Interviewer: What is the starting design, and how does it sit on its target?
The target, a MIP18 family-like domain-containing protein from the Bacteroidota/Chlorobiota group, is: MERDFLRDGREADDLSELEDGMVQVMRTIYDPEIPVPIWDLGLIYGWTIEDAPEADGKDVTVKMTLTAPNCPAAETLPAEVEQGVNALEGVAHAKIDLVFVPSYSMEMLSDEARLTLGFM
The starting design, a 77-residue minibinder, is: SLKKALKLLEFKYNKAVYYYELYINWLARYIKLKRDGGDDEAIERARRVARAYYEAFVEQARAFFEQLEEIIEKYLR

Modelled complex:
Amino acid sequence: MERDFLRDGREADDLSELEDGMVQVMRTIYDPEIPVPIWDLGLIYGWTIEDAPEADGKDVTVKMTLTAPNCPAAETLPAEVEQGVNALEGVAHAKIDLVFVPSYSMEMLSDEARLTLGFM
Amino acid sequence: SLKKALKLLEFKYNKAVYYYELYINWLARYIKLKRDGGDDEAIERARRVARAYYEAFVEQARAFFEQLEEIIEKYLR
């Protein structure tokens, strides 16, 4: 099943070099309770990328959620995404837009993630 | 830039260390459950989680060395 991914209206297979780097960062970040990268878990809803007004590079805002609103990871996962994206070449500033609409559900797991977790 | 590349290298290093720590903690839980005659489902879950964090550690360690190689090739001329 194709992932529903909203990032400036582009599909995941038409990513820039910067966007590929962002996905690689997101695939290195694991939920502390569910040992699957947050990218494959479906926690990343999208992003916006704009030219930074007074600096070389891009301003990035990543829209993401959590598996539950009050989970212990609420401060940790957004900070890790921000740090990893902010370290990428071409990024002037990264920030996280933490959202809970649409609400996260386990139906957002990819088939690959389900296989990894042993649900299939 | 070199500064950004070193920041990314540091990020990858910190992630590898963190996953190794998670692996060790879950491995210790698995060993304790096996020794104490724990529930079979709890034993199997602990084994799967430990394995997943071990694999995350291995992948992140590989990513760290790939980044280091890129820095060497790009900035040591």

Designer: All structures and binding effects here are predictions, with no binder made or tested. Binder helix 1 lays F11 against target V25, I29, Q83 and G84, and L8 against A87. Its K4 and Y19 hydrogen-bond to target backbone, while K15 forms a salt bridge with target E80. Helix 2 covers the target loop from Y30 to P35 with V49, A52, Y53 and A56.

Interviewer: What happens with Y18F, Y19F and Q60N?

Designer: The design is predicted to bind worse and has no reliable pose. Binder Y19 loses the hydroxyl that presumably bonds to the backbone of target T28 and Y30. That may matter, but the mutations also alter Y18, which grazes target P32, and Q60, which rests on T28.

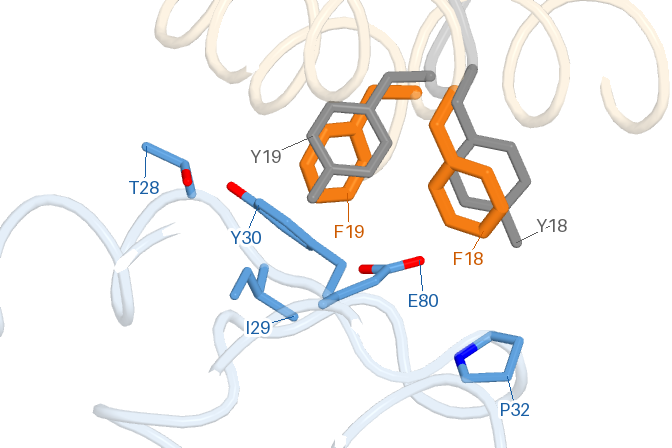
Y18F and Y19F, overlaid on the earlier pose near target T28, Y30 and P32, with old side chains gray, new ones orange and target residues blue. Throughout, dashed lines are the polar contacts of just the one model drawn; the discussion ignores those that don't recur across predictions.

Interviewer: And K4R with R45S and R48L?

Designer: The calculation disfavors it, and its placement is uncertain. Binder K4 bonds to the backbone of target N86 and V91, whereas both original arginines only brush the target. That makes K4R a suspect, though this design cannot separate the three.

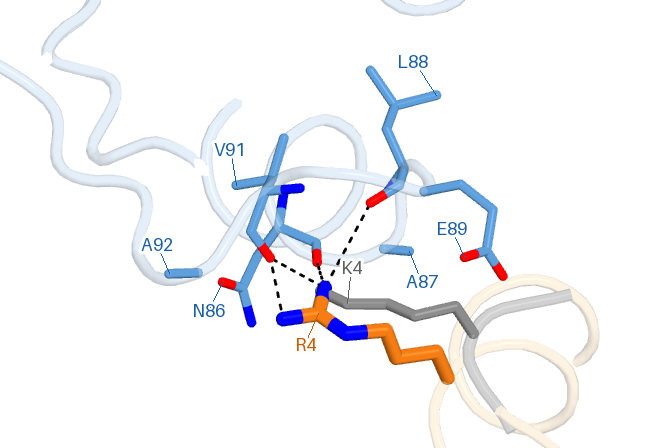
K4R beside target N86, A87, E89 and V91.

Interviewer: How about V49M and A56L, in helix 2?

Designer: This comes out ahead in the prediction and becomes the template, the design that further mutations build on. M49 keeps valine's contact with target P35 and also reaches E33, while L56 sits on Y30 as alanine does. Larger hydrophobic side chains may cover this loop more fully. Elsewhere, binder K15 trades its E80 salt bridge for hydrogen bonds to T28.

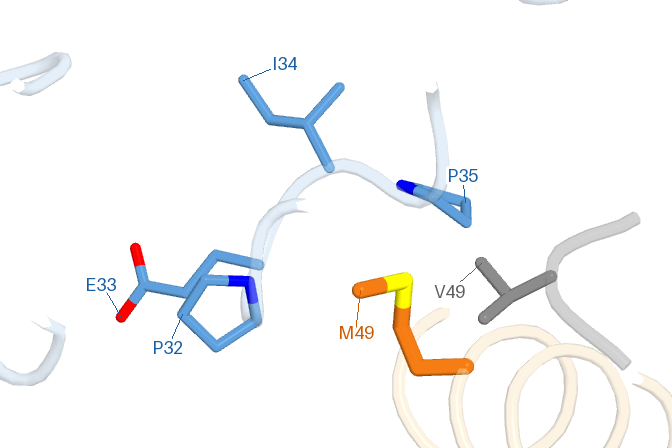
V49M along target P32, E33, I34 and P35.

Interviewer: What do S1T and W26I do?

Designer: The design is predicted to bind far worse, with no dependable pose. Binder S1 bonds to target E89 through its backbone, which threonine shares, and W26 hardly meets target P32 and E33. Those contacts don't explain so large a drop.

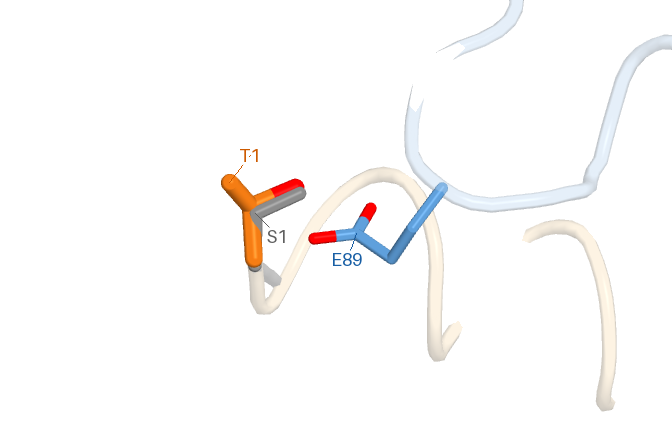
S1T next to target E89.

Interviewer: What about E10A, Y18K and R45W?

Designer: The calculation favors them, and all three enter the template. Binder Y18 rests on target T76 beforehand, whereas K18 bonds to the Y30 backbone and forms a salt bridge with E80. Restoring a positive partner for that acid plausibly helps, though the mutations aren't separated. Position 10 stays marginal at target Q83, and W45 gives up arginine's bond to the E33 backbone.

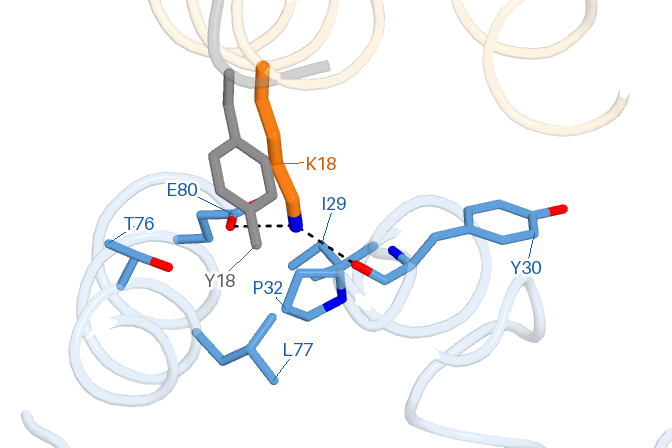
Y18K among target Y30, T76 and E80.

Interviewer: And K7W, L8W and W45Y?

Designer: That design comes out far behind in the prediction, without a settled pose. Binder K7 and L8 both lie against target A87, where two tryptophans may be too bulky. W45 only skims target E33, but a contribution from its replacement can't be excluded.

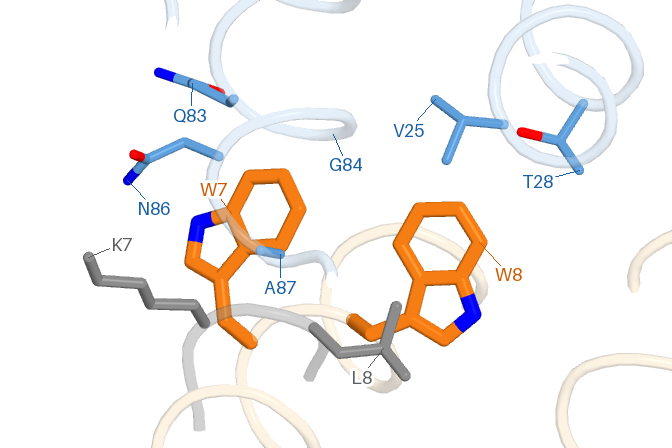
K7W and L8W near target G84, N86 and A87.

Interviewer: What does R48I do alone?

Designer: It is predicted to bind worse. In this template, binder R48 leans on target M120, while isoleucine finds no lasting contact, perhaps because it is shorter. Binder M49 regains a contact with target E33, evidently without compensating.

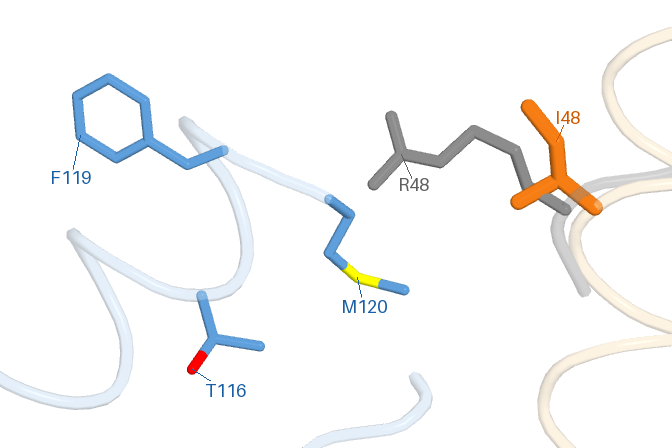
R48I near target T116, F119 and M120.

Interviewer: And L22M, in helix 1?

Designer: The calculation strongly disfavors it. Both side chains rest on target P32, so the contacts offer no explanation. Branched leucine may fit the proline ring better than flexible methionine, but that is conjecture.

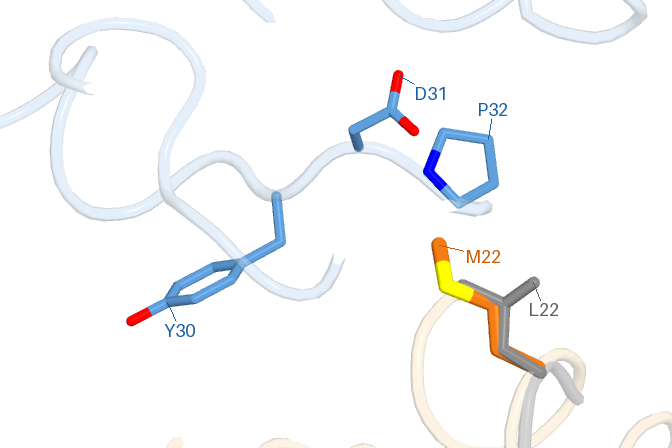
L22M beside target Y30, D31 and P32.

Interviewer: How do K15E, K18R and R48Q fare?

Designer: They come out behind in the prediction. Binder E15 loses lysine's contacts with target T28 and puts negative charge near E80. R18 keeps the Y30 backbone bond but not the E80 salt bridge, and Q48 lets go of M120. Charge repulsion is one plausible cause among several.

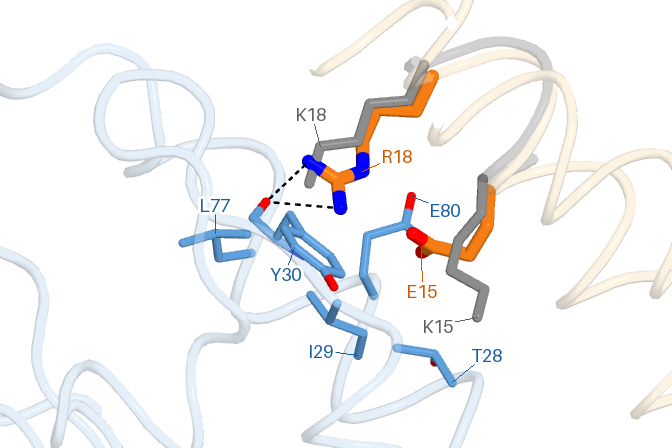
K15E and K18R near target T28, Y30 and E80.

Interviewer: What about L56E?

Designer: It is predicted to bind worse. Glutamate still lies against target Y30 and even adds a hydrogen bond to it. The cost of partly burying a charge probably outweighs that bond, suggesting that this ring prefers a nonpolar neighbor.

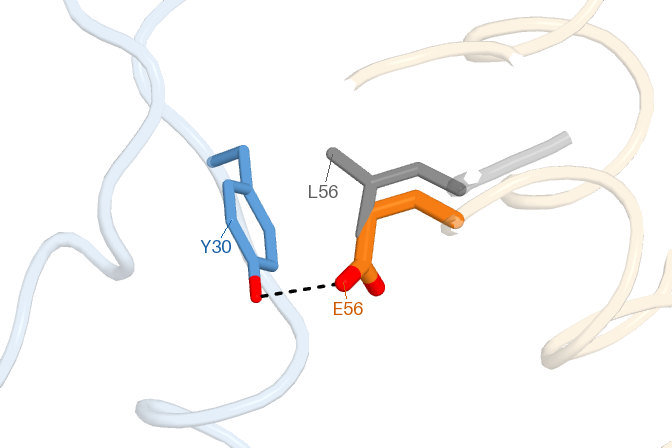
L56E against target Y30.

Interviewer: And F11N with Y19I?

Designer: This falls far behind in the prediction, and no trustworthy pose emerges. It removes the binder ring covering target V25, I29, Q83 and G84, along with the tyrosine that bonds to the T28 and Y30 backbone. Either loss could be responsible.

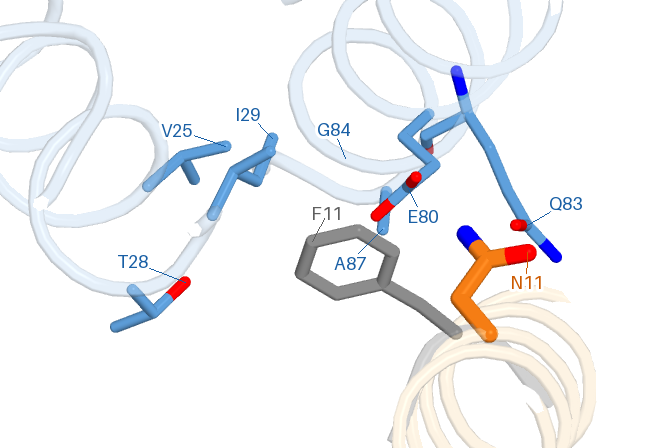
F11N, overlaid on the earlier pose, near target V25, I29, Q83 and G84.

Interviewer: What does K4R do by itself?

Designer: It is predicted to bind far worse. Arginine keeps lysine's bonds to the backbone of target N86, L88 and V91, but no longer lies against E89, and binder S1 loses its bond to that residue. The broad guanidinium group may displace the binder's tip, despite carrying the same charge.

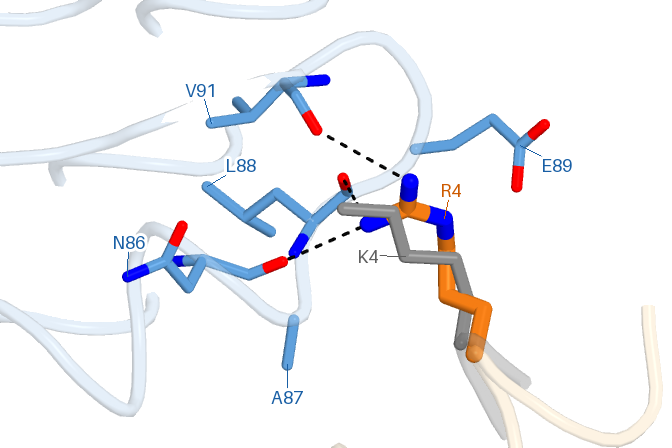
K4R beside target N86, L88, E89 and V91.

Interviewer: And K15L?

Designer: The calculation strongly favors it, so it joins the template. Leucine gives up lysine's hydrogen bond to target T28 but nestles against both T28 and I29. It probably extends the hydrophobic patch beside binder F11, while binder K18 already supplies a partner for target E80.

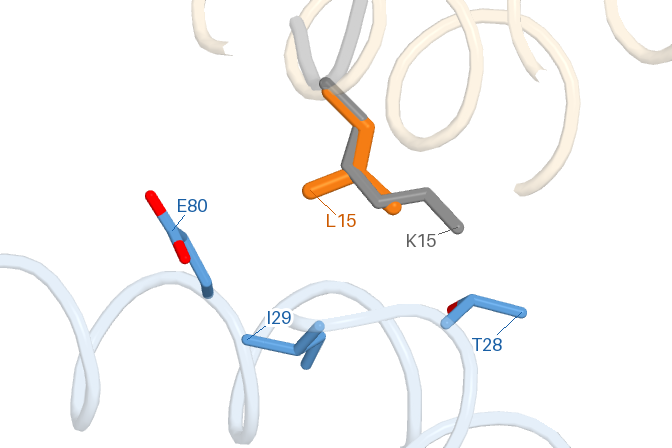
K15L near target T28, I29 and E80.

Interviewer: What about K4H, M49W and A52I?

Designer: The prediction is about level, so the template stays. Binder H4 keeps the backbone bonds to target L88 and V91 and the contact with E89, but loses the N86 bond. W49 and I52 stay on P35, with W49 also reaching L117 and bonding to the E33 backbone. Binder L15 slips off I29, so gains and losses may cancel.

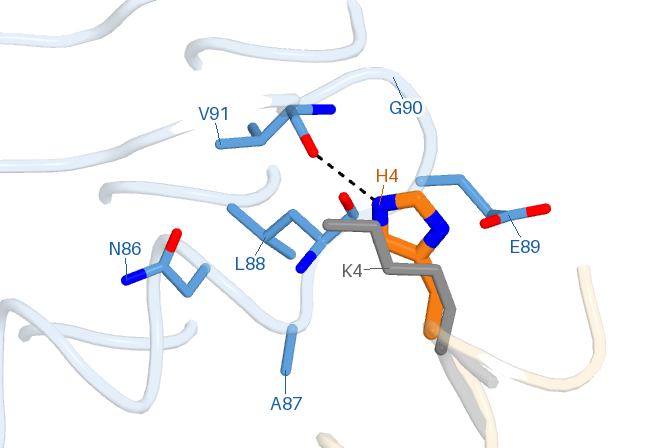
K4H beside target N86, L88, E89 and V91.

Interviewer: And F11N on its own?

Designer: It is predicted to bind far worse. Asparagine bonds to the backbone of target Q83 but abandons V25, I29 and G84. Binder L8, N14 and L15 also lose contacts, which suggests that the phenylalanine ring seats this whole stretch of helix.

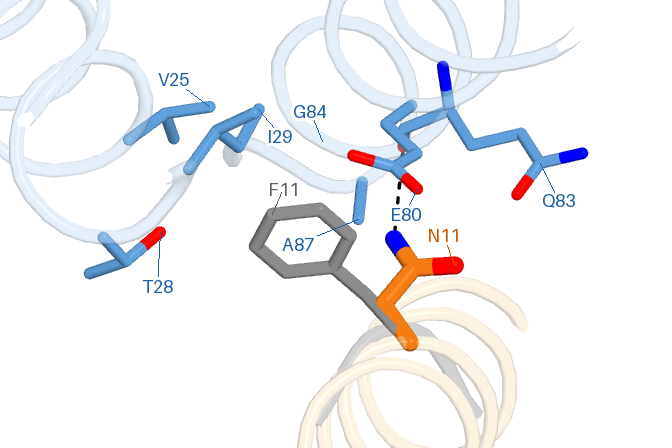
F11N among target V25, I29, Q83 and G84.

Interviewer: How about M49W, Y53K and L56I?

Designer: The design comes out far behind in the prediction. Binder W49 and I56 stay on target P35 and Y30 respectively. K53 keeps tyrosine's contacts with D31 and P35 but loses both the backbone bond and the packing at P32. That makes Y53K the likeliest cause, though it isn't isolated.

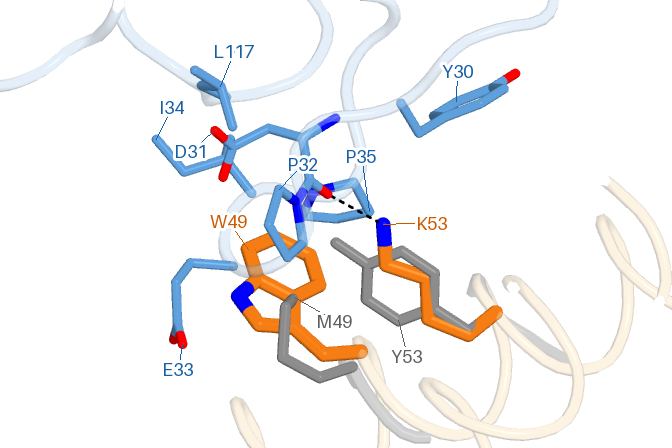
Y53K and M49W near target D31, P32 and P35.

Interviewer: And S1G?

Designer: Predicted binding is essentially unchanged, and the template keeps serine. The bond to target E89 comes from the binder's backbone, which glycine also provides.

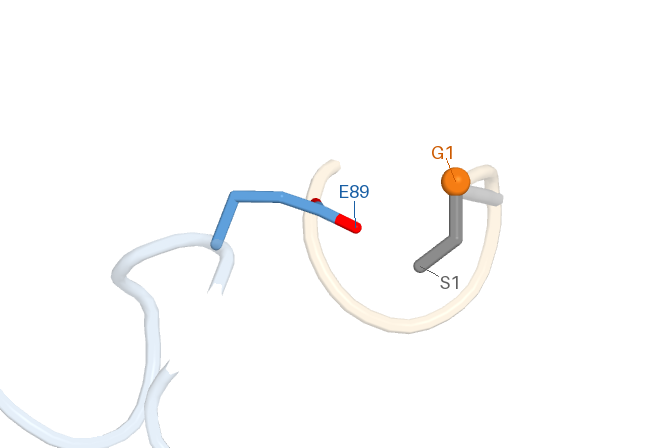
S1G next to target E89.

Interviewer: Which design is best overall?

Designer: The one carrying E10A, K15L, Y18K, R45W, V49M and A56L. It is predicted to bind far better than the start, with a confidently modeled interface.
Its sequence is: SLKKALKLLAFKYNLAVKYYELYINWLARYIKLKRDGGDDEAIEWARRMARAYYELFVEQARAFFEQLEEIIEKYLR

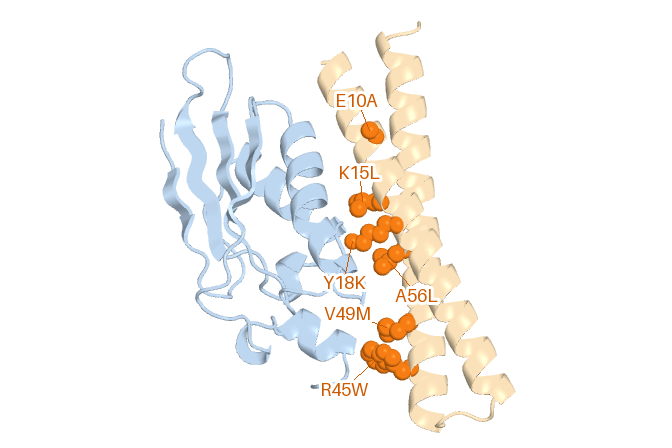
The final complex, with the target pale blue, the binder pale orange and side chains that differ from the start as orange spheres.

Interviewer: So what does this target want from a binder?

Designer: The predictions favor a hydrophobic center, with binder F11 and L15 covering target V25, T28, I29 and G84. Lysines flank it, K4 bonding to the backbone around target N86 to V91 and K18 pairing with E80. Along the target loop, they favor leucine at binder position 22 against P32, leucine at 56 against Y30, and a hydrophobic residue such as methionine at 49 against P35. Binder Y19 and Y53 seem worth keeping for their bonds to that loop's backbone, though neither is changed alone.

The calculation disfavors arginine at binder position 4, asparagine at 11, methionine at 22, isoleucine at 48 and glutamate at 56. Less certainly, it argues against tryptophans beside target A87 and an acid near E80. At binder positions 11, 15 and 56, nonpolar packing comes out ahead of a polar side chain, even one that makes a hydrogen bond.